Nanobody variants against a DnaA C-terminal domain-containing protein

The starting design is a 117-residue nanobody modelled against a chromosomal replication initiator DnaA C-terminal domain-containing protein from Flavobacteriaceae. All structures and binding effects here are computational predictions, with nothing measured experimentally.

Target: MKKLIITTISELLGFDGNEIFLKSRKQKYVFARQMSFYYLRNELFWTQIKIGELFDVDHATVIFGIKSFKTRLEIYNEDKIIYLKFKAVLKHGKIDEKELLSAFIIKNKRYLSENLKNYLTAAL

Starting design: QVQLVESGGGLVQAGGSLRLSCAASGISISNFPMAWYRQDPGKQRALVARIYLAGGTKYDDSVKGRFTISRDNAKNTVHLQMNSLKPEDTAVYYCNAYSRVRELDYWGQGTQVTVSS

Modelled complex:
């Protein structure tokens, strides 16, 4: 699991994925670390203690990180797209652009426009 | 059958611009960090620019501010916009798709860029 997260972060975000297991407070590493917490909790149903053991942090840090990342997903479409790509690579080893577009459309069903479809296609 | 086909190379005067294109078939580029490399005669290929799955980019210091890598996942193409070209930018340029997660590494055949003084 640790190696797959590291490799996925590196290909997705373009920095050394090992950095998210260090104590750095740089925002790009905090984002990727909290994204990893959220995935492990919500997709793999890991306990917050088990996630904390993987990252060598206490479970209170994991709890805060999950809440913080959930808030980002609710506010920022770009972060939502990044997370959907992260999830796809970790679960399936690849990104299916049609499946990602469908998942995003379902969550935004009342406000879909041609411009939003074009944006999602280009971003994917 | 995976293919990466570069185009847009040629002869240009110093200070000019070129736009390189890489058309991919047999893969979806949305699954790969995409890159442009250059090769000088007798040397190993050197990274020029890379674009990652979420859109972040990295550039060699010699091209930073002059070159821009971009991707169009819908058209399955990658581009390198080359501005303010210098004679030292003369090389064969290669498109690359490399994924450690998927253990796949694909290369195009290259396109010649020649910048005259």
């Amino acid at each position: 699991m640790k190696k797959l997260i590291i490799t996925t972060i590196s290909e997705l975000l373009g920095f050394d994925g090992n950095e998210i297991f260090l104590k750095s407070r740089k925002q790009k590493y905090v984002f990727a670390r909290q994204m990893s917490f959220y995935y492990l909790r919500n997709e793999l149903f890991w306990t917050q203690i088990k996630i904390g053991e993987l990252f060598d942090v206490d479970h209170a840090t994991v709890i805060f990180g999950i809440k913080s990342f959930k808030t980002r997903l609710e506010i920022y479409n770009e972060d939502k797209i990044i997370y959907l790509k992260f999830k796809a690579v970790l679960k399936h080893g690849k990104i299916d652009e049609k499946e990602l577009l469908s998942a995003f459309i379902i969550k935004n069903k009342r406000y879909l426009s041609e411009n939003l479809k074009n944006y999602l296609t280009a971003a994917l | 059958q995976v293919q990466l086909v570069e185009s847009g190379g040629g002869l240009v005067q110093a200070g000019g611009s070129l736009r390189l294109s890489c058309a991919a078939s047999g893969i979806s580029i949305s699954n790969f960090p995409m890159a442009w490399y250059r090769q000088d005669p007798g040397k190993q290929r050197a990274l020029v620019a890379r674009i990652y799955l979420a859109g972040g980019t990295k550039y060699d210091d010699s091209v930073k501010g002059r070159f821009t890598i971009s991707r169009d996942n819908a058209k399955n193409t990658v581009h390198l916009q080359m501005n303010s070209l210098k004679p030292e930018d003369t090389a064969v340029y290669y498109c690359n798709a490399y994924s450690r997660v998927r253990e796949l590494d694909y290369w195009g055949q290259g396109t010649q860029v020649t910048v005259s003084s």

Numbering is sequential along each chain, not by an antibody scheme. All three binding loops meet target Glu11. In CDR1, Pro33 rests against it, while Ser30 and Asn31 hydrogen-bond to target Glu97 and the Ile95 backbone, respectively. In CDR2, Tyr52 lies over target Glu11, Leu13 and Gly14, Leu53 and Ala54 pair backbones with target Glu11 and Leu12, and Lys58 bonds to the target's Gly14 backbone. CDR3 adds hydrogen bonds to Glu11, and framework Asn73 reaches target Leu124.

Given Y52F and S99K, the variant is expected to fall short of the starting design in binding. Binder Phe52 keeps target Glu11 and Gly14 but loses Leu13, and Lys99 replaces a hydrogen bond to Glu11 with a salt bridge. Binder Asn31 and Val101 also lose packing, which may outweigh the new charge pair. The starting design remains the current lead.

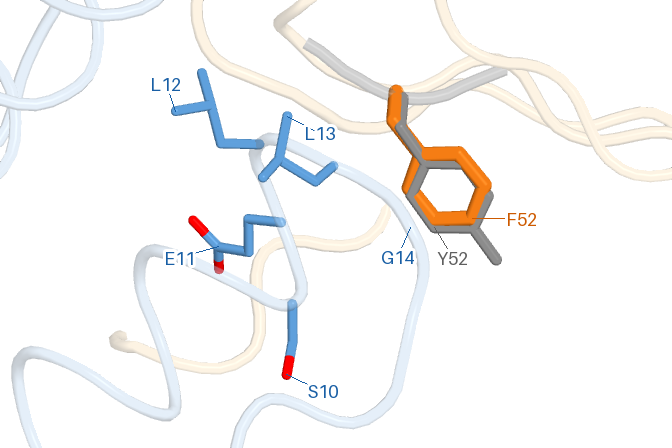
Y52F, with the old side chain gray, the new one orange and target Ser10 through Gly14 blue. These views use one predicted model apiece and draw its polar contacts as dashes; some don't hold up in repeat predictions, and the text doesn't count them.

The predicted effect of P33V with Y98N on affinity is beneficial. Binder Val33 sits against target Glu11 as proline did, and Asn98 grazes it where tyrosine had no lasting contact. Binder Ser99 and Val101 lose their hydrogen bonds to Glu11, so the contacts do not explain the gain. Both changes carry forward.

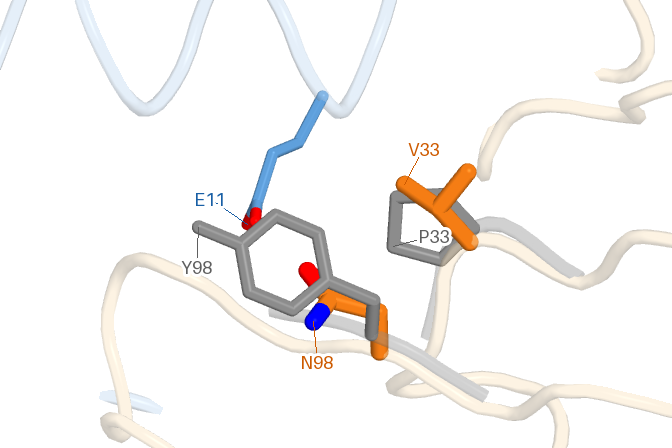
P33V and Y98N beside target Glu11.

Swapped into the current lead, Y52K and V101R severely impair modelled binding. Binder Tyr52 had covered target Glu11 and Gly14, and Val101 had touched target Thr7 and Val89. The variant cannot be placed reliably, so a mismatch between long, charged side chains and these packing sites is only an inference.

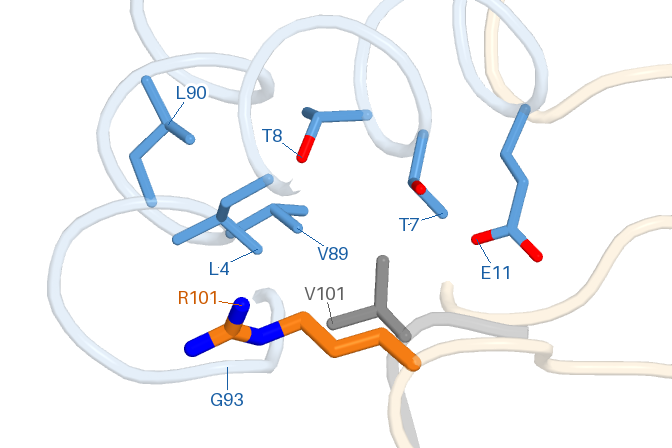
V101R laid onto the earlier pose, near target Thr7, Glu11 and Val89.

In our computational screen, Y52F with G56A is predicted to strengthen binding. Binder Phe52 preserves the ring's contacts with target Glu11 and Gly14, and Ala56 brushes target Leu13, which glycine did not steadily reach. Y52F has now fared both ways, suggesting that its partner or background matters. This variant becomes the current lead.

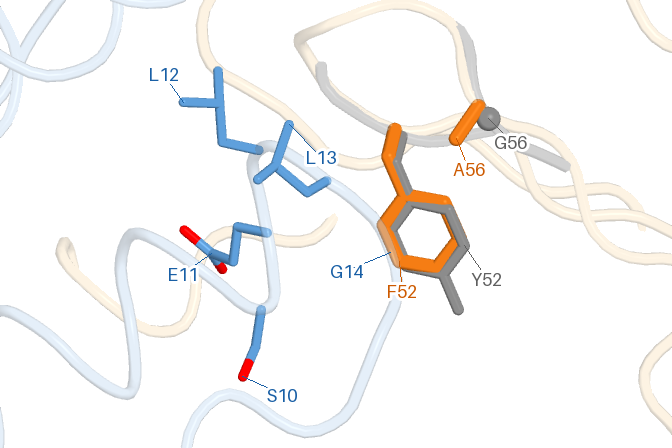
Y52F and G56A along target Ser10 through Gly14.

With N31I and F52H, predicted engagement of the target wanes. Binder Ile31 gives up asparagine's contacts with target Lys94 and Ile95, including a hydrogen bond its side chain cannot make. His52 keeps the ring packing and bonds to the target's Ser10 and Glu11 backbone, but binder Lys58 releases Gly14. New CDR3 contacts apparently do not compensate.

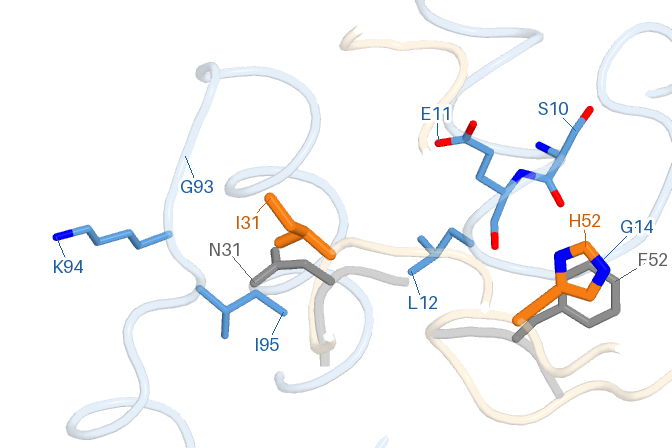
F52H and N31I with target Glu11, Gly14, Lys94 and Ile95.

Given V33Y and F52L, binding is expected to fall far short of the current lead. Binder Val33 and Phe52 both lay against target Glu11, and no dependable arrangement emerges with their replacements. Tyrosine may crowd the site, or leucine may be a poor substitute for a flat ring.

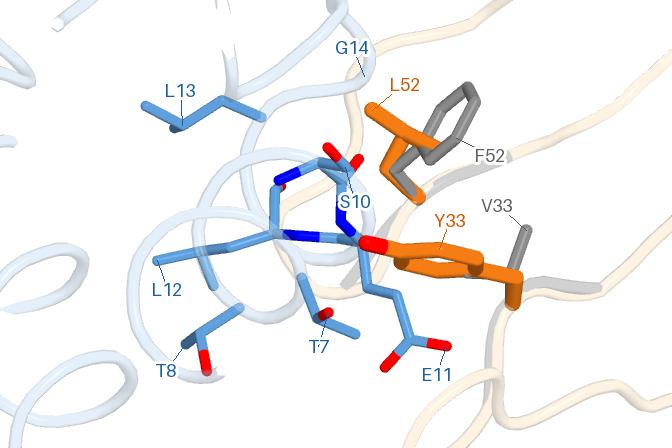
F52L and V33Y laid onto the earlier pose, around target Glu11 and Gly14.

The computed effect of N31Q with F52T on affinity is strongly detrimental. Binder Gln31 holds target Ile95 but loses Lys94. Thr52 exchanges packing on target Glu11 and Gly14 for a hydrogen bond to the Leu12 backbone, while binder Arg50 replaces Lys58 at Gly14. A small polar group may not repay the loss of aromatic surface.

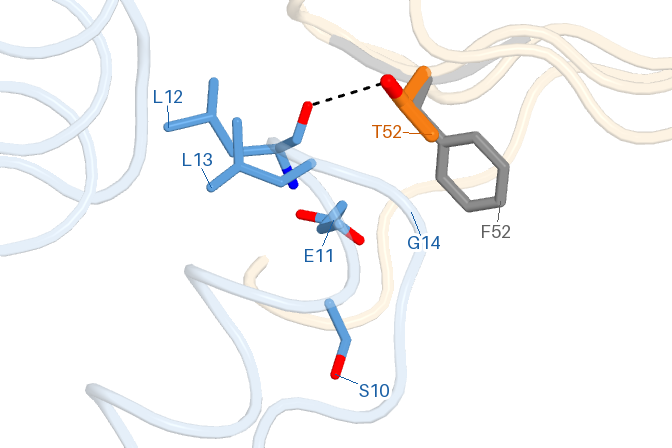
F52T beside target Glu11, Leu12 and Gly14.

Introduced into the current lead, S30L and L53Y greatly impair predicted binding. Binder residue 30 shifts its contact from target Glu97 to Ile95. Tyr53 retains leucine's interactions, adds a hydrogen bond to target Glu11 and also reaches Ile95. Apart from the departure from Glu97, the contacts offer little explanation for so large a drop.

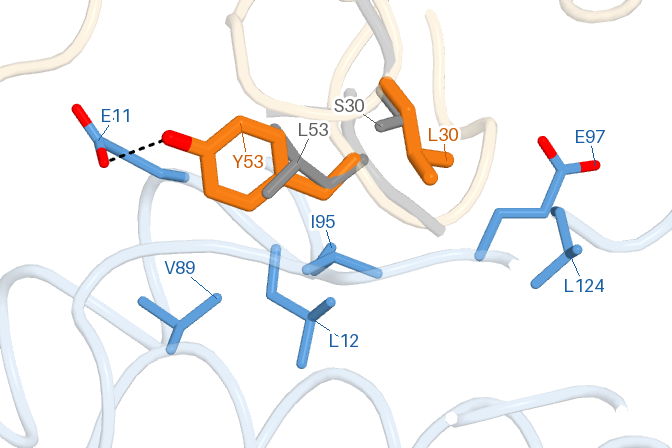
L53Y and S30L among target Glu11, Leu12, Ile95 and Glu97.

In the screen, F52Y with S99Y is predicted to weaken binding. Binder Tyr52 touches the same target residues as phenylalanine. Tyr99 trades serine's faint contact with target Glu11 for packing and a hydrogen bond at Gly93. Binder Arg102 gains backbone partners at target His92 and Gly93 while Val101 leaves target Thr7, suggesting an unhelpful shift of CDR3.

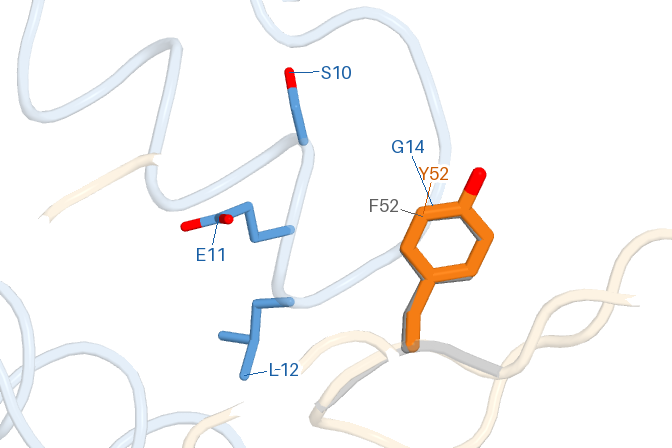
F52Y beside target Ser10, Glu11, Leu12 and Gly14.

With K58Y and S99R, modelled engagement wanes sharply. Binder Lys58 had bonded to the target's Gly14 backbone, and Ser99 had skimmed target Glu11. Arginine could in principle pair with that glutamate, but no trustworthy complex results, and neither change can be singled out.

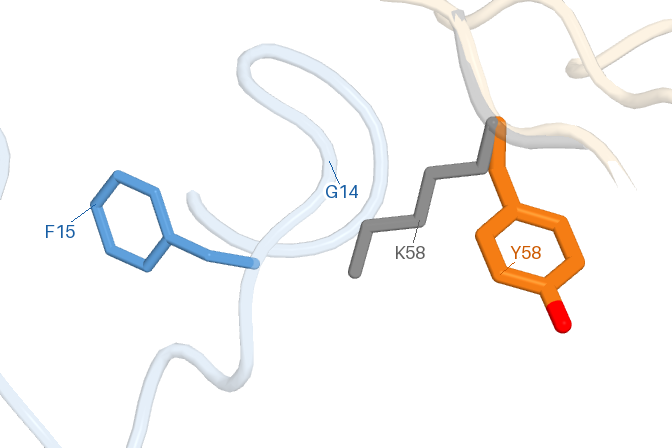
K58Y laid onto the earlier pose, near target Gly14 and Phe15.

Given F52V and R102E, the variant is expected to bind much less well than the current lead. Its placement is uncertain. Valine removes the binder ring that covered target Glu11 and Gly14, and glutamate reverses a charge that only lightly met target Gly93 and Lys94. The ring seems the likelier loss, though it is not tested alone.

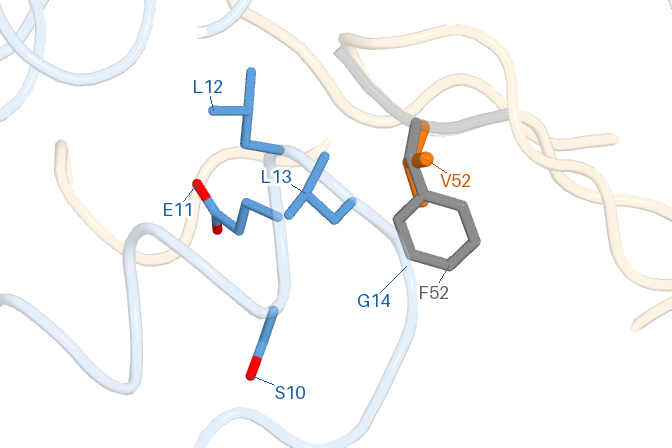
F52V along target Ser10 through Gly14.

For V33A with A54I, the predicted effect on affinity is heavily detrimental. Binder Ala33 no longer reaches target Glu11. Ile54 keeps its backbone bond to target Leu12 and adds contact with Leu13 and Ile82. Either the gap beside Glu11 or the added bulk could be responsible.

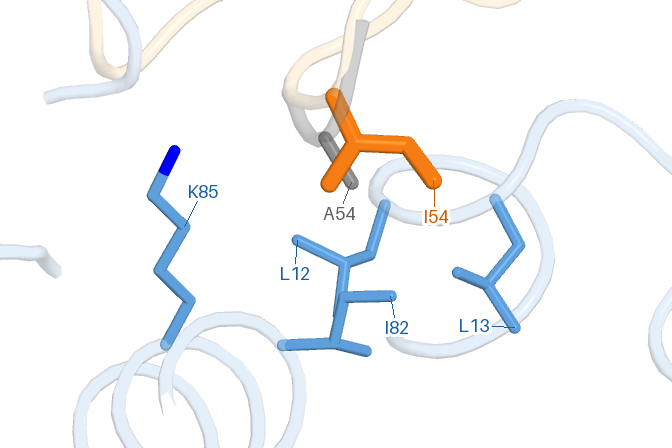
A54I among target Leu12, Leu13, Ile82 and Lys85.

Swapped into the current lead, N31S and S99T boost predicted binding. Binder Ser31 loses packing on target Ile95 but keeps the hydrogen bond to its backbone and the Lys94 contact. Thr99 turns a marginal touch on target Glu11 into a hydrogen bond, a plausible source of the gain. Binder Val101 leaves target Thr7, and both it and Arg102 engage target Gly93. The two changes carry forward.

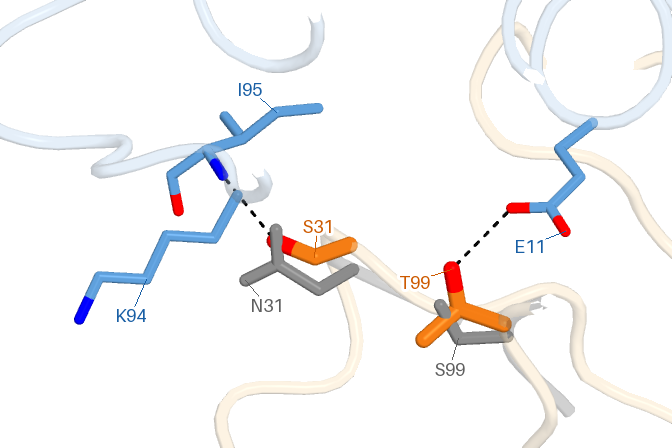
N31S and S99T with target Glu11, Lys94 and Ile95.

Our screen predicts that S30R with A54P weakens binding greatly, leaving no credible placement. Binder Ser30 had rested on target Glu97, and Ala54 had paired backbones with target Leu12. Proline lacks an amide hydrogen and restricts loop shape, so it may disrupt that pairing, although arginine could also contribute.

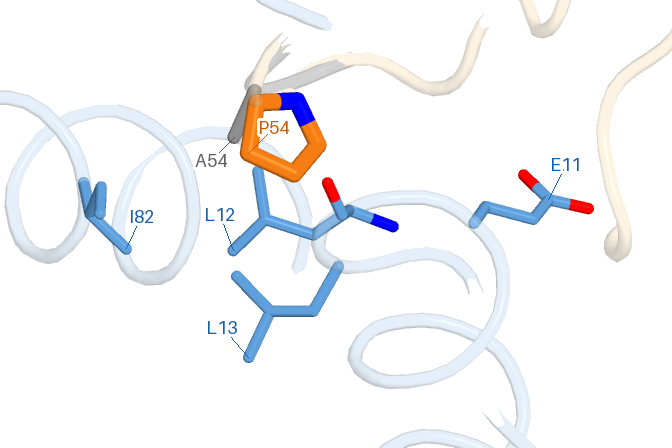
A54P laid onto the earlier pose, near target Leu12, Leu13 and Ile82.

With L53T and T99N, computed engagement falls steeply, and the binder's position is unresolved. Binder Leu53 had nestled against target Glu11 and Leu12, while Thr99 bonded to Glu11. Threonine offers less nonpolar surface than leucine, and asparagine places its polar group differently from threonine; either could matter.

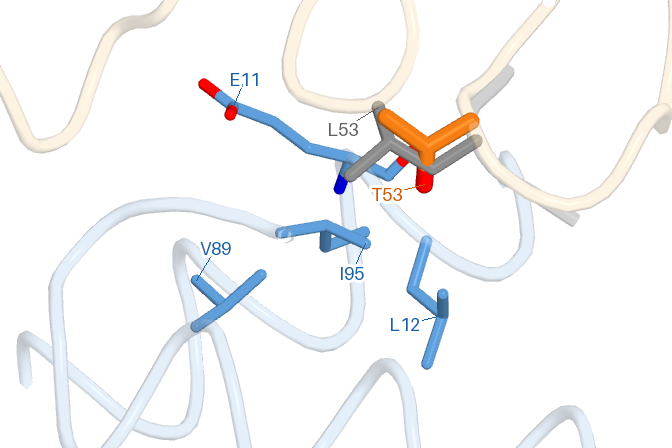
L53T laid onto the earlier pose, near target Glu11, Leu12, Val89 and Ile95.

The best design overall carries N31S, P33V, Y52F, G56A, Y98N and S99T. It is predicted to bind far better than the start, with a confidently modelled interface.

Final design: QVQLVESGGGLVQAGGSLRLSCAASGISISSFVMAWYRQDPGKQRALVARIFLAGATKYDDSVKGRFTISRDNAKNTVHLQMNSLKPEDTAVYYCNANTRVRELDYWGQGTQVTVSS

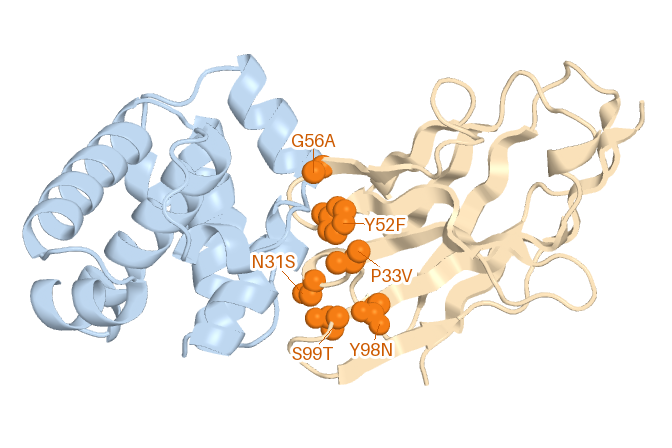
The final complex, with the target pale blue, the binder pale orange and side chains that differ from the start as orange spheres.

The predictions favor a binder that surrounds target Glu11 and follows the neighboring backbone to Gly14. Because changes came in pairs, individual preferences remain inferences. On the binder, the favored set is a compact valine at 33, a phenyl ring at 52, leucine and alanine at 53 and 54 with their backbone bonds intact, lysine at 58 reaching target Gly14, and a small hydroxyl side chain at 99. Small polar residues at 30 and 31 hold a second patch at target Lys94, Ile95 and Glu97.

The predictions disfavor nonaromatic residues at binder position 52, bulk at 30, 54 or 99, proline at 54, and large changes in size at 33 or 53. Extra contacts or a new salt bridge do not ensure better predicted binding when existing interactions are given up.